The starting design was a 68-residue minibinder that laid two of its helices, the second and the third, against a putative bacterial pre-16S rRNA nuclease (the target sequence may be one domain of it). Every structure and every outcome on this page was computed by a structure prediction model; none was measured, and whether any of these proteins really binds is unknown.

Target sequence: MPILSLDYGEKRVGVAVSDPENRVALKRETIVYHNQEKLMQALGRICREEKIERIVIGLPVSLSGKDSRQTKTVRDFAEYVKMKLNQDVVLEDERLTSKEAENSGASDLDSESARLILQTYLDKKSIDVIPDLIGDPD

Starting design: MTEIEQLDAAFEELVENGASKSDLYDNFQMFYERLQKKYSSKKFRKLHKQMVPLLIKYKRKRAAKLNQ

This is the structural model for those sequences.
């Protein structure tokens, strides 16, 4: 079941969805919204159409690691999404992915950030990229 | 050239030219979407299983080049 990632902002939300095998993050169109209810409707449609089983939301933490106003806003948003969409929600530290998106030259930084957040999450879940198929390492 | 050989060549050129990880992902996605439209679901799944190891290979080659 695919995973949806969000780079939450107050006017725009970057979006990415995993492939069916949860190996590679694919960019989707950024959602432009004016109120939370409309945002939930858009996210709900995506979750139904893509059969999303988990939502990963980027968590902006300062370089010092201290919570900020933006950090609290994202935590509150995550709880709202969990309740309104009845979805499993995970927060992913985005400190390195946001800078990498800016350095990539991408024209849509929100969706690029969402893709990098999701790809980092997927890479952490991968145990072994090239398993030893011949011998037991033990 | 086969589809996989084309992707392999595209990744090789990108890494040689100093491309970012995002460039690799963009090229992967372009191939993914094109092949998904071009081939049956069965054929596409087979191609997809071959594309993923290539992406991993070139992410590693890129990282190694940056650490030199």
């Amino acid at each position: 079941m695919p995973i949806l990632s969000l780079d939450y902002g107050e006017k725009r939300v970057g979006v990415a969805v995993s492939d069916p095998e949860n190996r590679v993050a694919l960019k989707r169109e950024t959602i432009v919204y004016h109120n939370q209810e409309k945002l939930m409707q858009a996210l709900g449609r995506i979750c139904r159409e893509e059969k999303i089983e988990r939502i990963v939301i980027g968590l902006p933490v300062s370089l010092s690691g201290k919570d900020s106003r933006q950090t609290k806003t994202v935590r509150d948003f995550a709880e709202y999404v969990k309740m309104k969409l009845n979805q499993d929600v995970v927060l992913e530290d985005e400190r390195l992915t946001s800078k990498e998106a800016e350095n990539s030259g991408a024209s849509d930084l929100d969706s690029e950030s969402a893709r990098l957040i999701l790809q980092t999450y997927l890479d952490k879940k991968s145990i072994d990229v090239i398993p030893d198929l011949i011998g037991d390492p033990d | 050239m086969t589809e996989i050989e084309q992707l392999d060549a595209a990744f090789e050129e990108l890494v040689e030219n100093g491309a970012s990880k995002s460039d690799l992902y963009d090229n992967f996605q372009m191939f993914y979407e094109r092949l998904q439209k071009k081939y049956s679901s069965k054929k596409f799944r087979k191609l997809h299983k071959q594309m993923v190891p290539l992406l991993i290979k070139y992410k590693r080659k890129r990282a190694a080049k940056l650490n030199q």

On the binder's helix 2, Tyr25 packed on target residues Arg115, Leu116 and Gln119, while Phe28 covered Val24. Gln29 packed on target Leu26 and hydrogen-bonded to the backbone of Lys27, and Tyr32 lay over Asp19 and Leu26. Around them, Lys21 and Asp26 made salt bridges, and Ser22 hydrogen-bonded to target Glu112. Helix 3 added His48 on Asp19, Lys49 on Glu21, Val52 on Arg23 and Leu55 on Val24, with Lys59 in a salt bridge to Asp123. Each mutant below was built on the working design, meaning the best one so far, and compared with it.

The first mutant combined Ser20 to Gln with Gln29 to Glu, and the pair was predicted to be a large loss for binding. Ser20, in a loop, had made only slight contact with target Ser104, whereas Gln29 had held Leu26 and the Lys27 backbone. The model no longer placed the binder with confidence, so there were no new contacts to compare, and the pair alone could not show which change mattered. The working design stayed as it was.

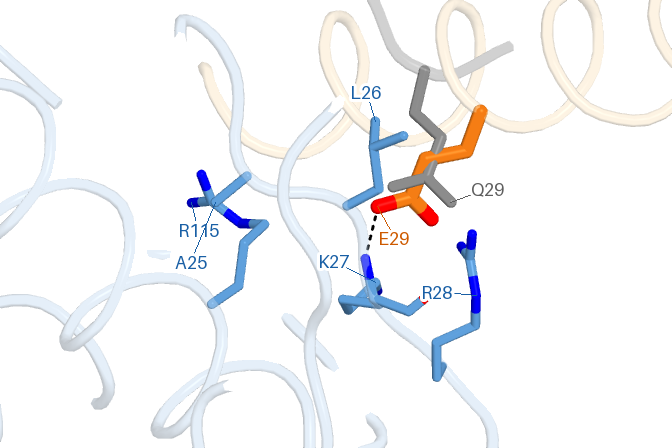
Gln29 to Glu from the first mutant, with the old side chain in gray, the new one in orange and target residues including Leu26, Lys27 and Arg115 in blue. The close-ups each come from a single predicted structure, whose polar contacts are dashed; the text goes by what most predictions agree on, which may be fewer bonds.

Next came Gln29 to Glu alone. Carrying it, the complex was predicted to be far less stable than the working design. The two side chains are nearly the same size, so the likely problem was trading a neutral amide for a negative charge at a spot where the amide had bonded to the Lys27 backbone. Again no reliable placement came out, and Gln29 was kept.

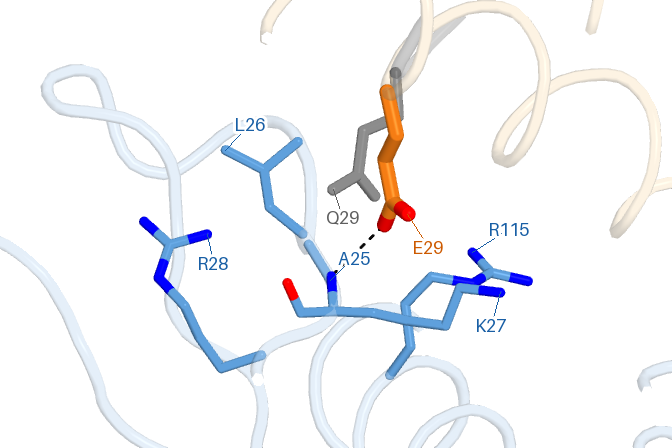
Gln29 to Glu as a single change, near target Leu26, Lys27 and Arg115.

Tyr25 to Gln was then paired with His48 to Tyr. The predicted binding call against the target was a large loss. Tyr25 had packed on Arg115, Leu116 and Gln119, and His48 had hydrogen-bonded to Asp19. Glutamine has no aromatic ring to cover that surface, which may have contributed, but the two changes were not separated. Both original residues stayed.

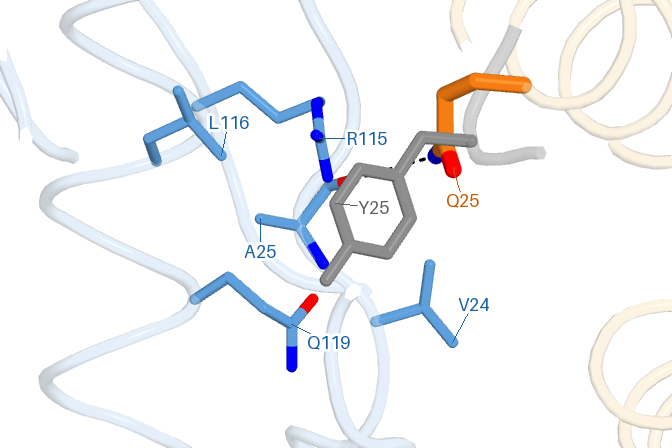
Tyr25 to Gln, beside target Arg115, Leu116 and Gln119.

Another double mutant carried Tyr25 to Phe and Phe28 to Leu, both on helix 2. The predicted consequence was strongly weakened binding. Phe28 had packed on target Val24, and leucine would keep the greasy character there but lose the ring. With no dependable pose for the mutant, the damage could not be assigned to either position, and neither change was carried forward.

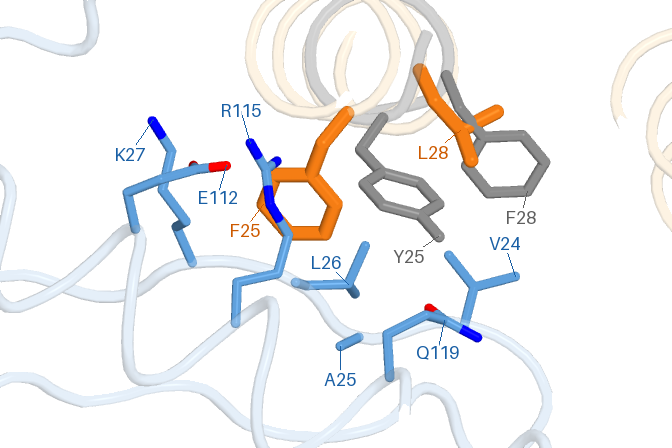
Tyr25 to Phe and Phe28 to Leu, laid onto the earlier design's pose, near target Val24, Leu26 and Arg115.

Tyr25 to Phe was also made by itself. For binding to the target, it was predicted to be very harmful. The change removes only a hydroxyl and leaves the ring, yet the working design showed just packing at Tyr25, with no hydrogen bond. The contacts therefore did not explain the size of the loss. Tyr25 was retained.

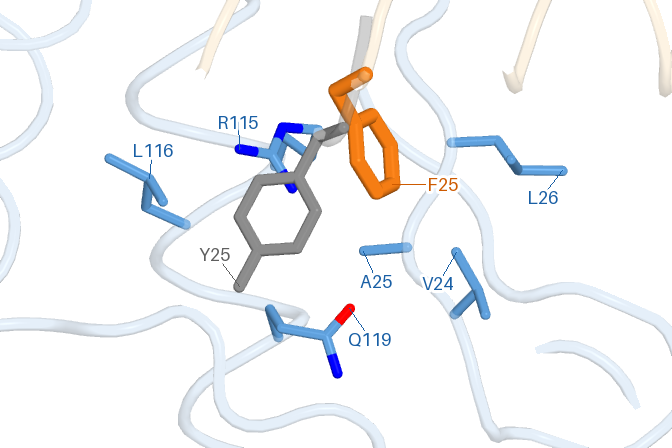
Tyr25 to Phe as a single change, near target Arg115, Leu116 and Gln119.

The following mutant joined Ser20 to Pro, in the loop, with Tyr32 to Leu, on helix 2. As a result, affinity toward the target was predicted to be largely lost. Tyr32 had lain over Asp19 and Leu26, and leucine offers neither the aromatic ring nor the polar hydroxyl. That may have hurt, although the proline could have done so too. The working design did not change.

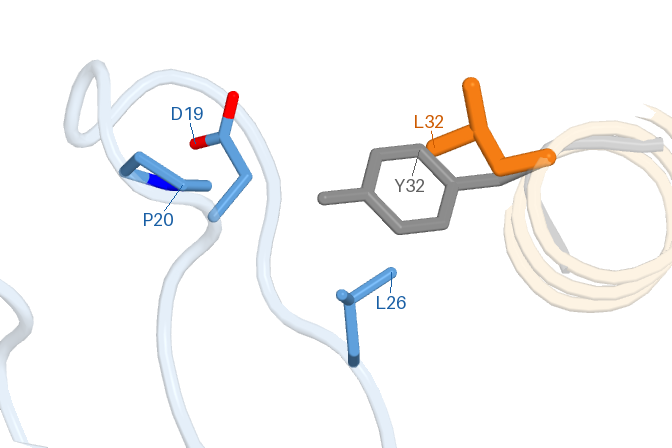
Tyr32 to Leu, laid onto the earlier design's pose, with target Asp19, Pro20 and Leu26.

Ser22 to Val and His48 to Lys were tried together, and the pair was a predicted loss for binding, though a less severe one. Val22 packed on Ser104 and Glu112 but gave up the serine's hydrogen bond to Glu112. Lys48 formed salt bridges with Asp19 and Glu21, and Gln29 gained a hydrogen bond to Arg115. Placing a greasy side chain against an acid may have outweighed these gains, but the pair did not prove it. Ser22 and His48 remained.

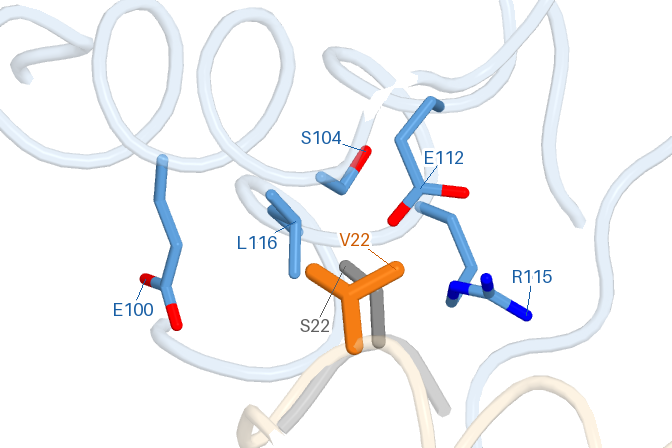
Ser22 to Val, near target Ser104, Glu112 and Arg115.

With Gln29 to Met, the complex was predicted to be far less stable than the working design. Methionine is similar in length to glutamine and could in principle still pack on Leu26, but it has no amide to bond with the Lys27 backbone. Losing that polar group is the likeliest reason, though no trustworthy pose was available to confirm it. Gln29 stayed.

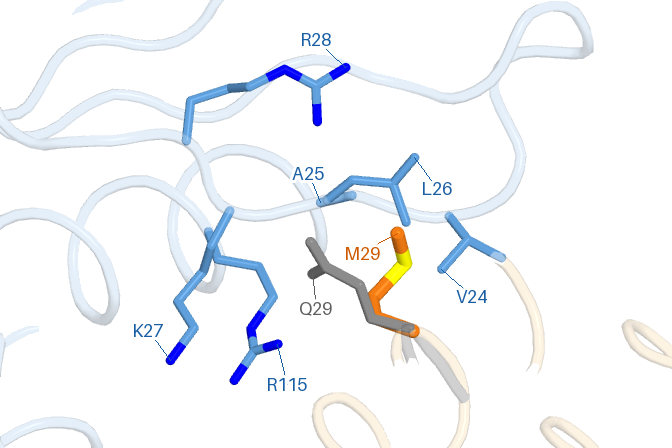
Gln29 to Met, laid onto the earlier design's pose, near target Leu26, Lys27 and Arg115.

Gln29 to Ala came with Val52 to Thr on helix 3, and the predicted binding call for the pair was a loss. Ala29 made only faint contact with Leu26, while Thr52 still packed on Arg23. The whole binder shifted: Lys21 exchanged Glu100 for Asp123, Ser22 lost its bond to Glu112, and Tyr25 left Arg115 for Val24 and Asp123. Alanine is probably too small to do glutamine's job, but threonine's share is unknown. Neither change was kept.

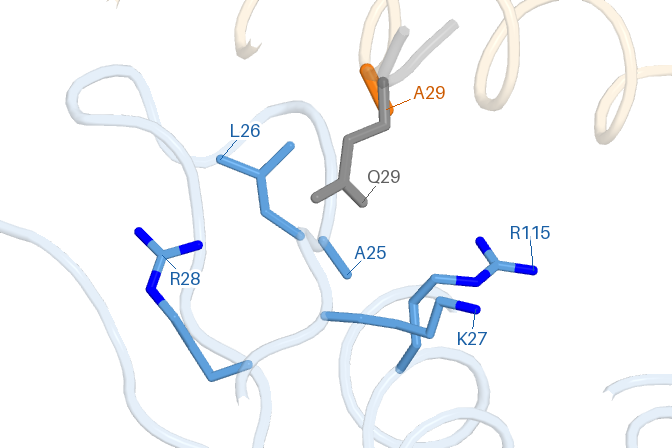
Gln29 to Ala, near target Leu26, Lys27 and Arg115.

Ser22 to Asp and Tyr32 to Ile made up the next mutant, whose predicted consequence was strongly weakened binding. Ser22 had bonded to Glu112, so an aspartate there would set one negative charge near another. Isoleucine, like the leucine tried before it, would remove the ring that had covered Asp19 and Leu26. Either could have been responsible, and the model gave no firm pose to decide between them. The working design kept both residues.

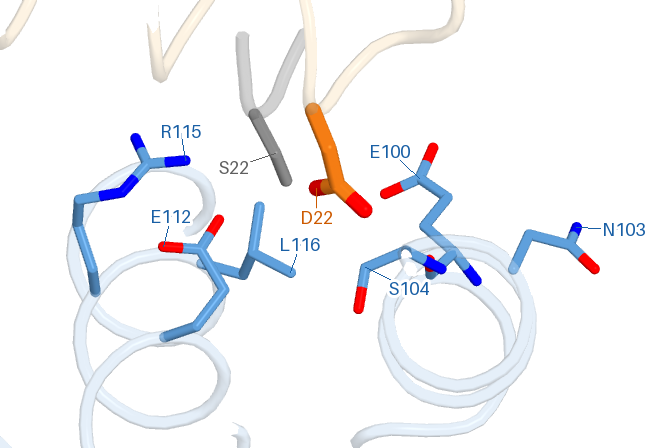
Ser22 to Asp, near target Glu100, Ser104 and Glu112.

Leu55 to Ala, a single change on helix 3, was predicted to be very harmful for binding to the target. Leu55 had packed on Val24, and alanine has much less greasy surface to offer, which probably left that contact poorly filled. The mutant's own position on the target was uncertain. Leu55 was kept.

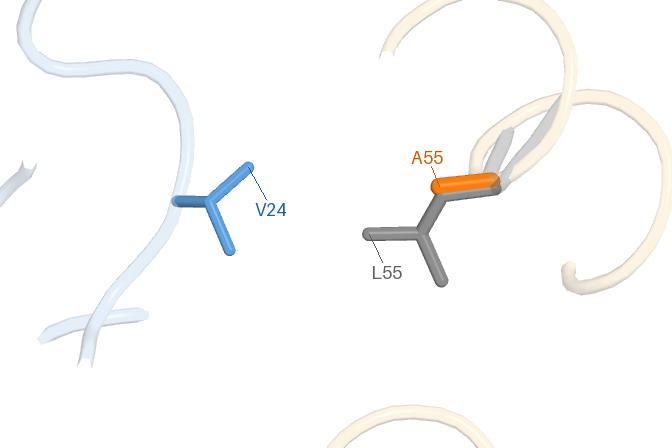
Leu55 to Ala, laid onto the earlier design's pose, beside target Val24.

His48 to Asn was made alone, and as a result affinity toward the target was predicted to be gained. Asn48 kept the hydrogen bond to Asp19 and also packed on it. Tyr25 now touched Val24 and Tyr32 reached Pro20, while Tyr25's contact with Leu116 and Asp26's salt bridge to Arg115 disappeared. A smaller polar side chain may simply suit this spot better. This mutant became the working design, so later changes were made with Asn48 in place.

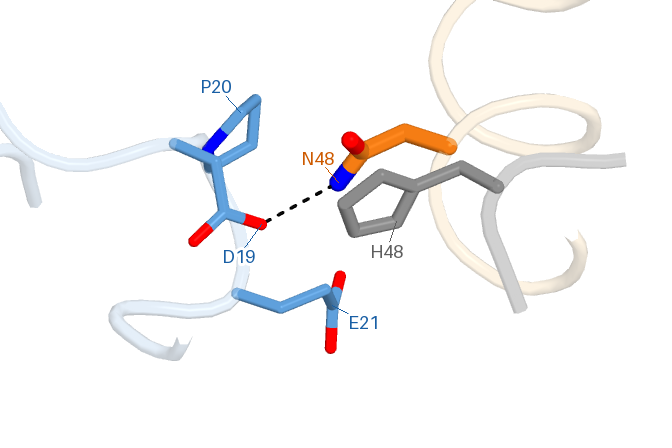
His48 to Asn, near target Asp19, Pro20 and Glu21.

Lys49 to Arg was predicted to be neutral for binding. Lys49 had packed on target Glu21, and Arg49 did the same. Both side chains are long and positively charged, which probably explains why the swap made so little difference. With nothing gained, the working design kept lysine.

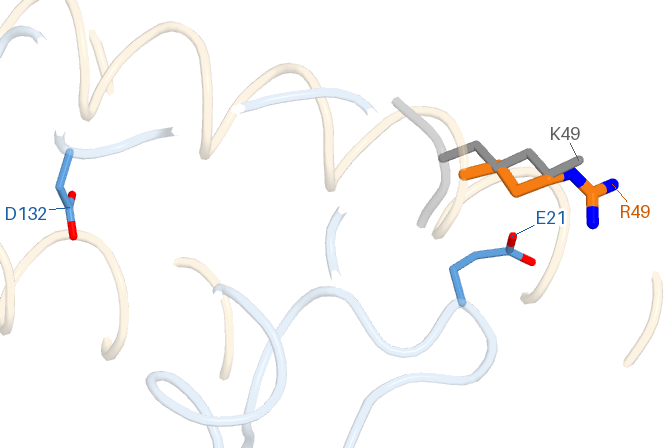
Lys49 to Arg, near target Glu21 and Asp132.

Carrying Ser22 to Lys and Asn48 to Gln, the complex was predicted to be far less stable than the working design. Lys22 packed on Ala106 and Glu112 but came close to target Lys27, which has the same charge. Gln48 still bonded to Asp19 and packed on Pro20, yet Tyr32 lost its contacts with both residues. Charge repulsion at Lys27 may have played a part, but the changes were not tested apart. Ser22 and Asn48 stayed.

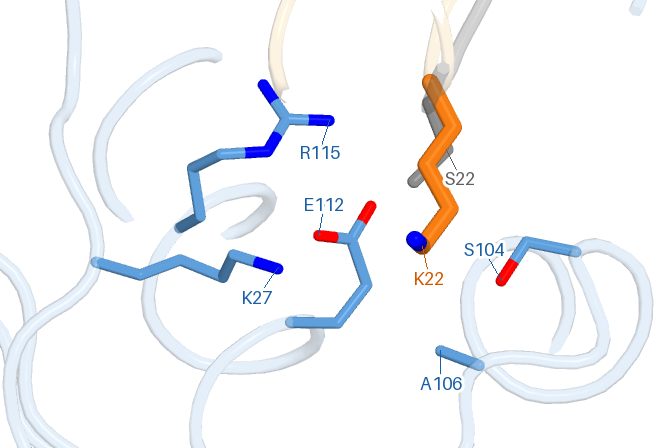
Ser22 to Lys, near target Lys27, Ala106 and Glu112.

Glu33 to Arg and Phe44 to Ser were combined next, and the predicted binding call was a large loss. Both residues had sat at the edge of the interface, Glu33 lightly touching Arg28 and Phe44 lightly touching Pro20. Arginine would bring a second positive charge near Arg28, a plausible cost, but such slight contacts hardly account for so large a drop. Neither change was adopted.

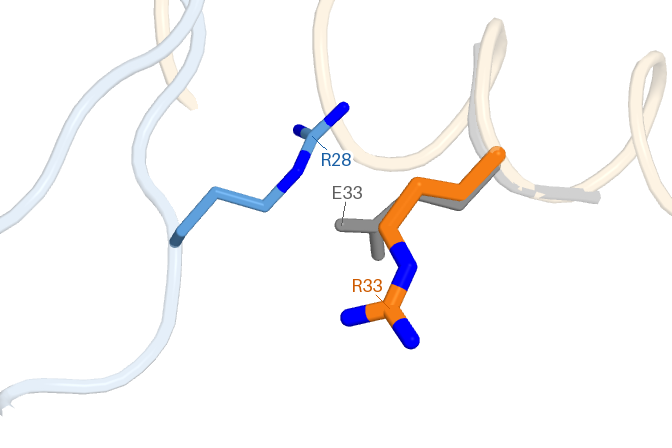
Glu33 to Arg, beside target Arg28.

In the next mutant, Ser22 to Leu accompanied Phe28 to Val, with strongly weakened binding as the predicted consequence. Leu22 packed on Ser104 and lost the bond to Glu112, while Val28 touched Val24 and Leu26 only lightly, where phenylalanine had packed on both. The binder shifted, and Asp26 lost its salt bridge with Lys27. Valine's smaller surface was a likely contributor, not a proven one. The working design was left alone.

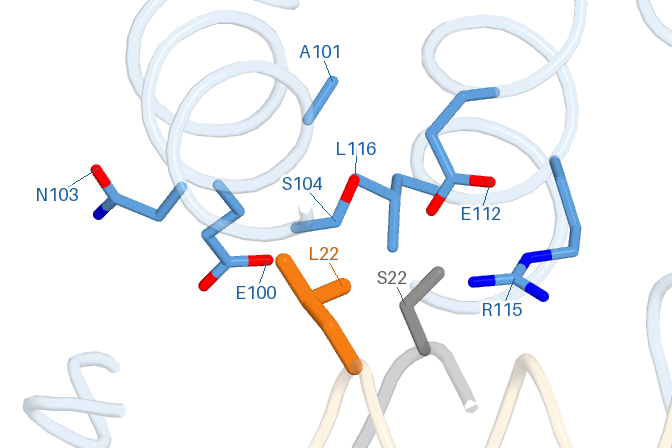
Ser22 to Leu, near target Ser104, Glu112 and Arg115.

Glu13 to Lys, on helix 1, was paired with Val52 to Ile, on helix 3. For binding to the target, the pair was predicted to be beneficial. Residue 13 had no steady target contact before or after. Val52 had packed on Arg23 and Val24, and Ile52 packed on Glu21 and Arg23. Isoleucine's slightly larger greasy surface may have helped, but the share due to Lys13 is unknown. Both changes were carried into the working design.

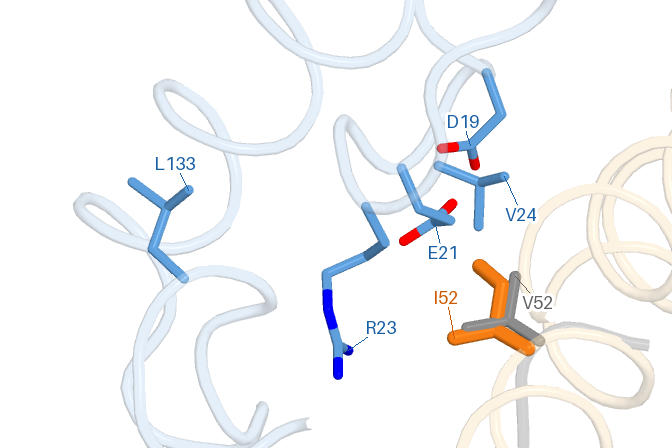
Val52 to Ile, near target Glu21, Arg23 and Val24.

That mutant was the overall best, predicted to be far better than the starting design, from which it differed by Glu13 to Lys, His48 to Asn and Val52 to Ile.

Final design: MTEIEQLDAAFEKLVENGASKSDLYDNFQMFYERLQKKYSSKKFRKLNKQMIPLLIKYKRKRAAKLNQ

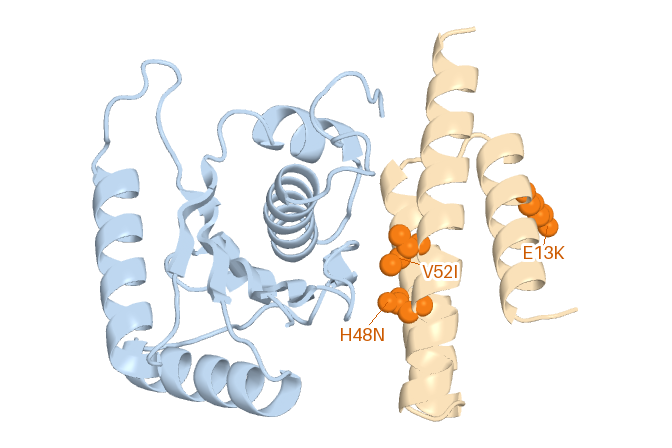
The whole final complex, with the target in pale blue, the binder in pale orange and the side chains that differ from the start as orange spheres.

The predictions favor a binder that covers the target's Val24 to Lys27 stretch with helix 2 and braces it with helix 3. Position 29 wants glutamine: glutamate and methionine each failed alone, and alanine failed in a pair. Position 25 wants tyrosine, since even phenylalanine was costly. In the final model Tyr25 hydrogen-bonds to Asp132, which hints at a role for its hydroxyl. Leu55 should stay large and greasy against Val24.

Other lessons are less certain. Phe28 and Tyr32 look best left aromatic, but their replacements were tested only alongside other changes. The same holds for Ser22, where valine, aspartate, lysine and leucine all appeared in losing pairs; a small polar residue facing Glu112 is the safer choice. At position 48, asparagine beat histidine on its own, while tyrosine, lysine and glutamine appeared only in weaker pairs. Position 52 seems to favor a greasy side chain, with isoleucine in a winning pair and threonine in a losing one. Position 49 accepts either lysine or arginine next to Glu21.

The target also presents acidic residues, and the final model meets them with positive charge: Lys21 on Asp136, Lys59 on Asp132 and Arg62 on Asp138. These three were never varied, so their value is inferred from contacts alone. What the predictions advise against is trimming the greasy contacts at Val24, replacing the amide at position 29, or placing negative charge near Glu112.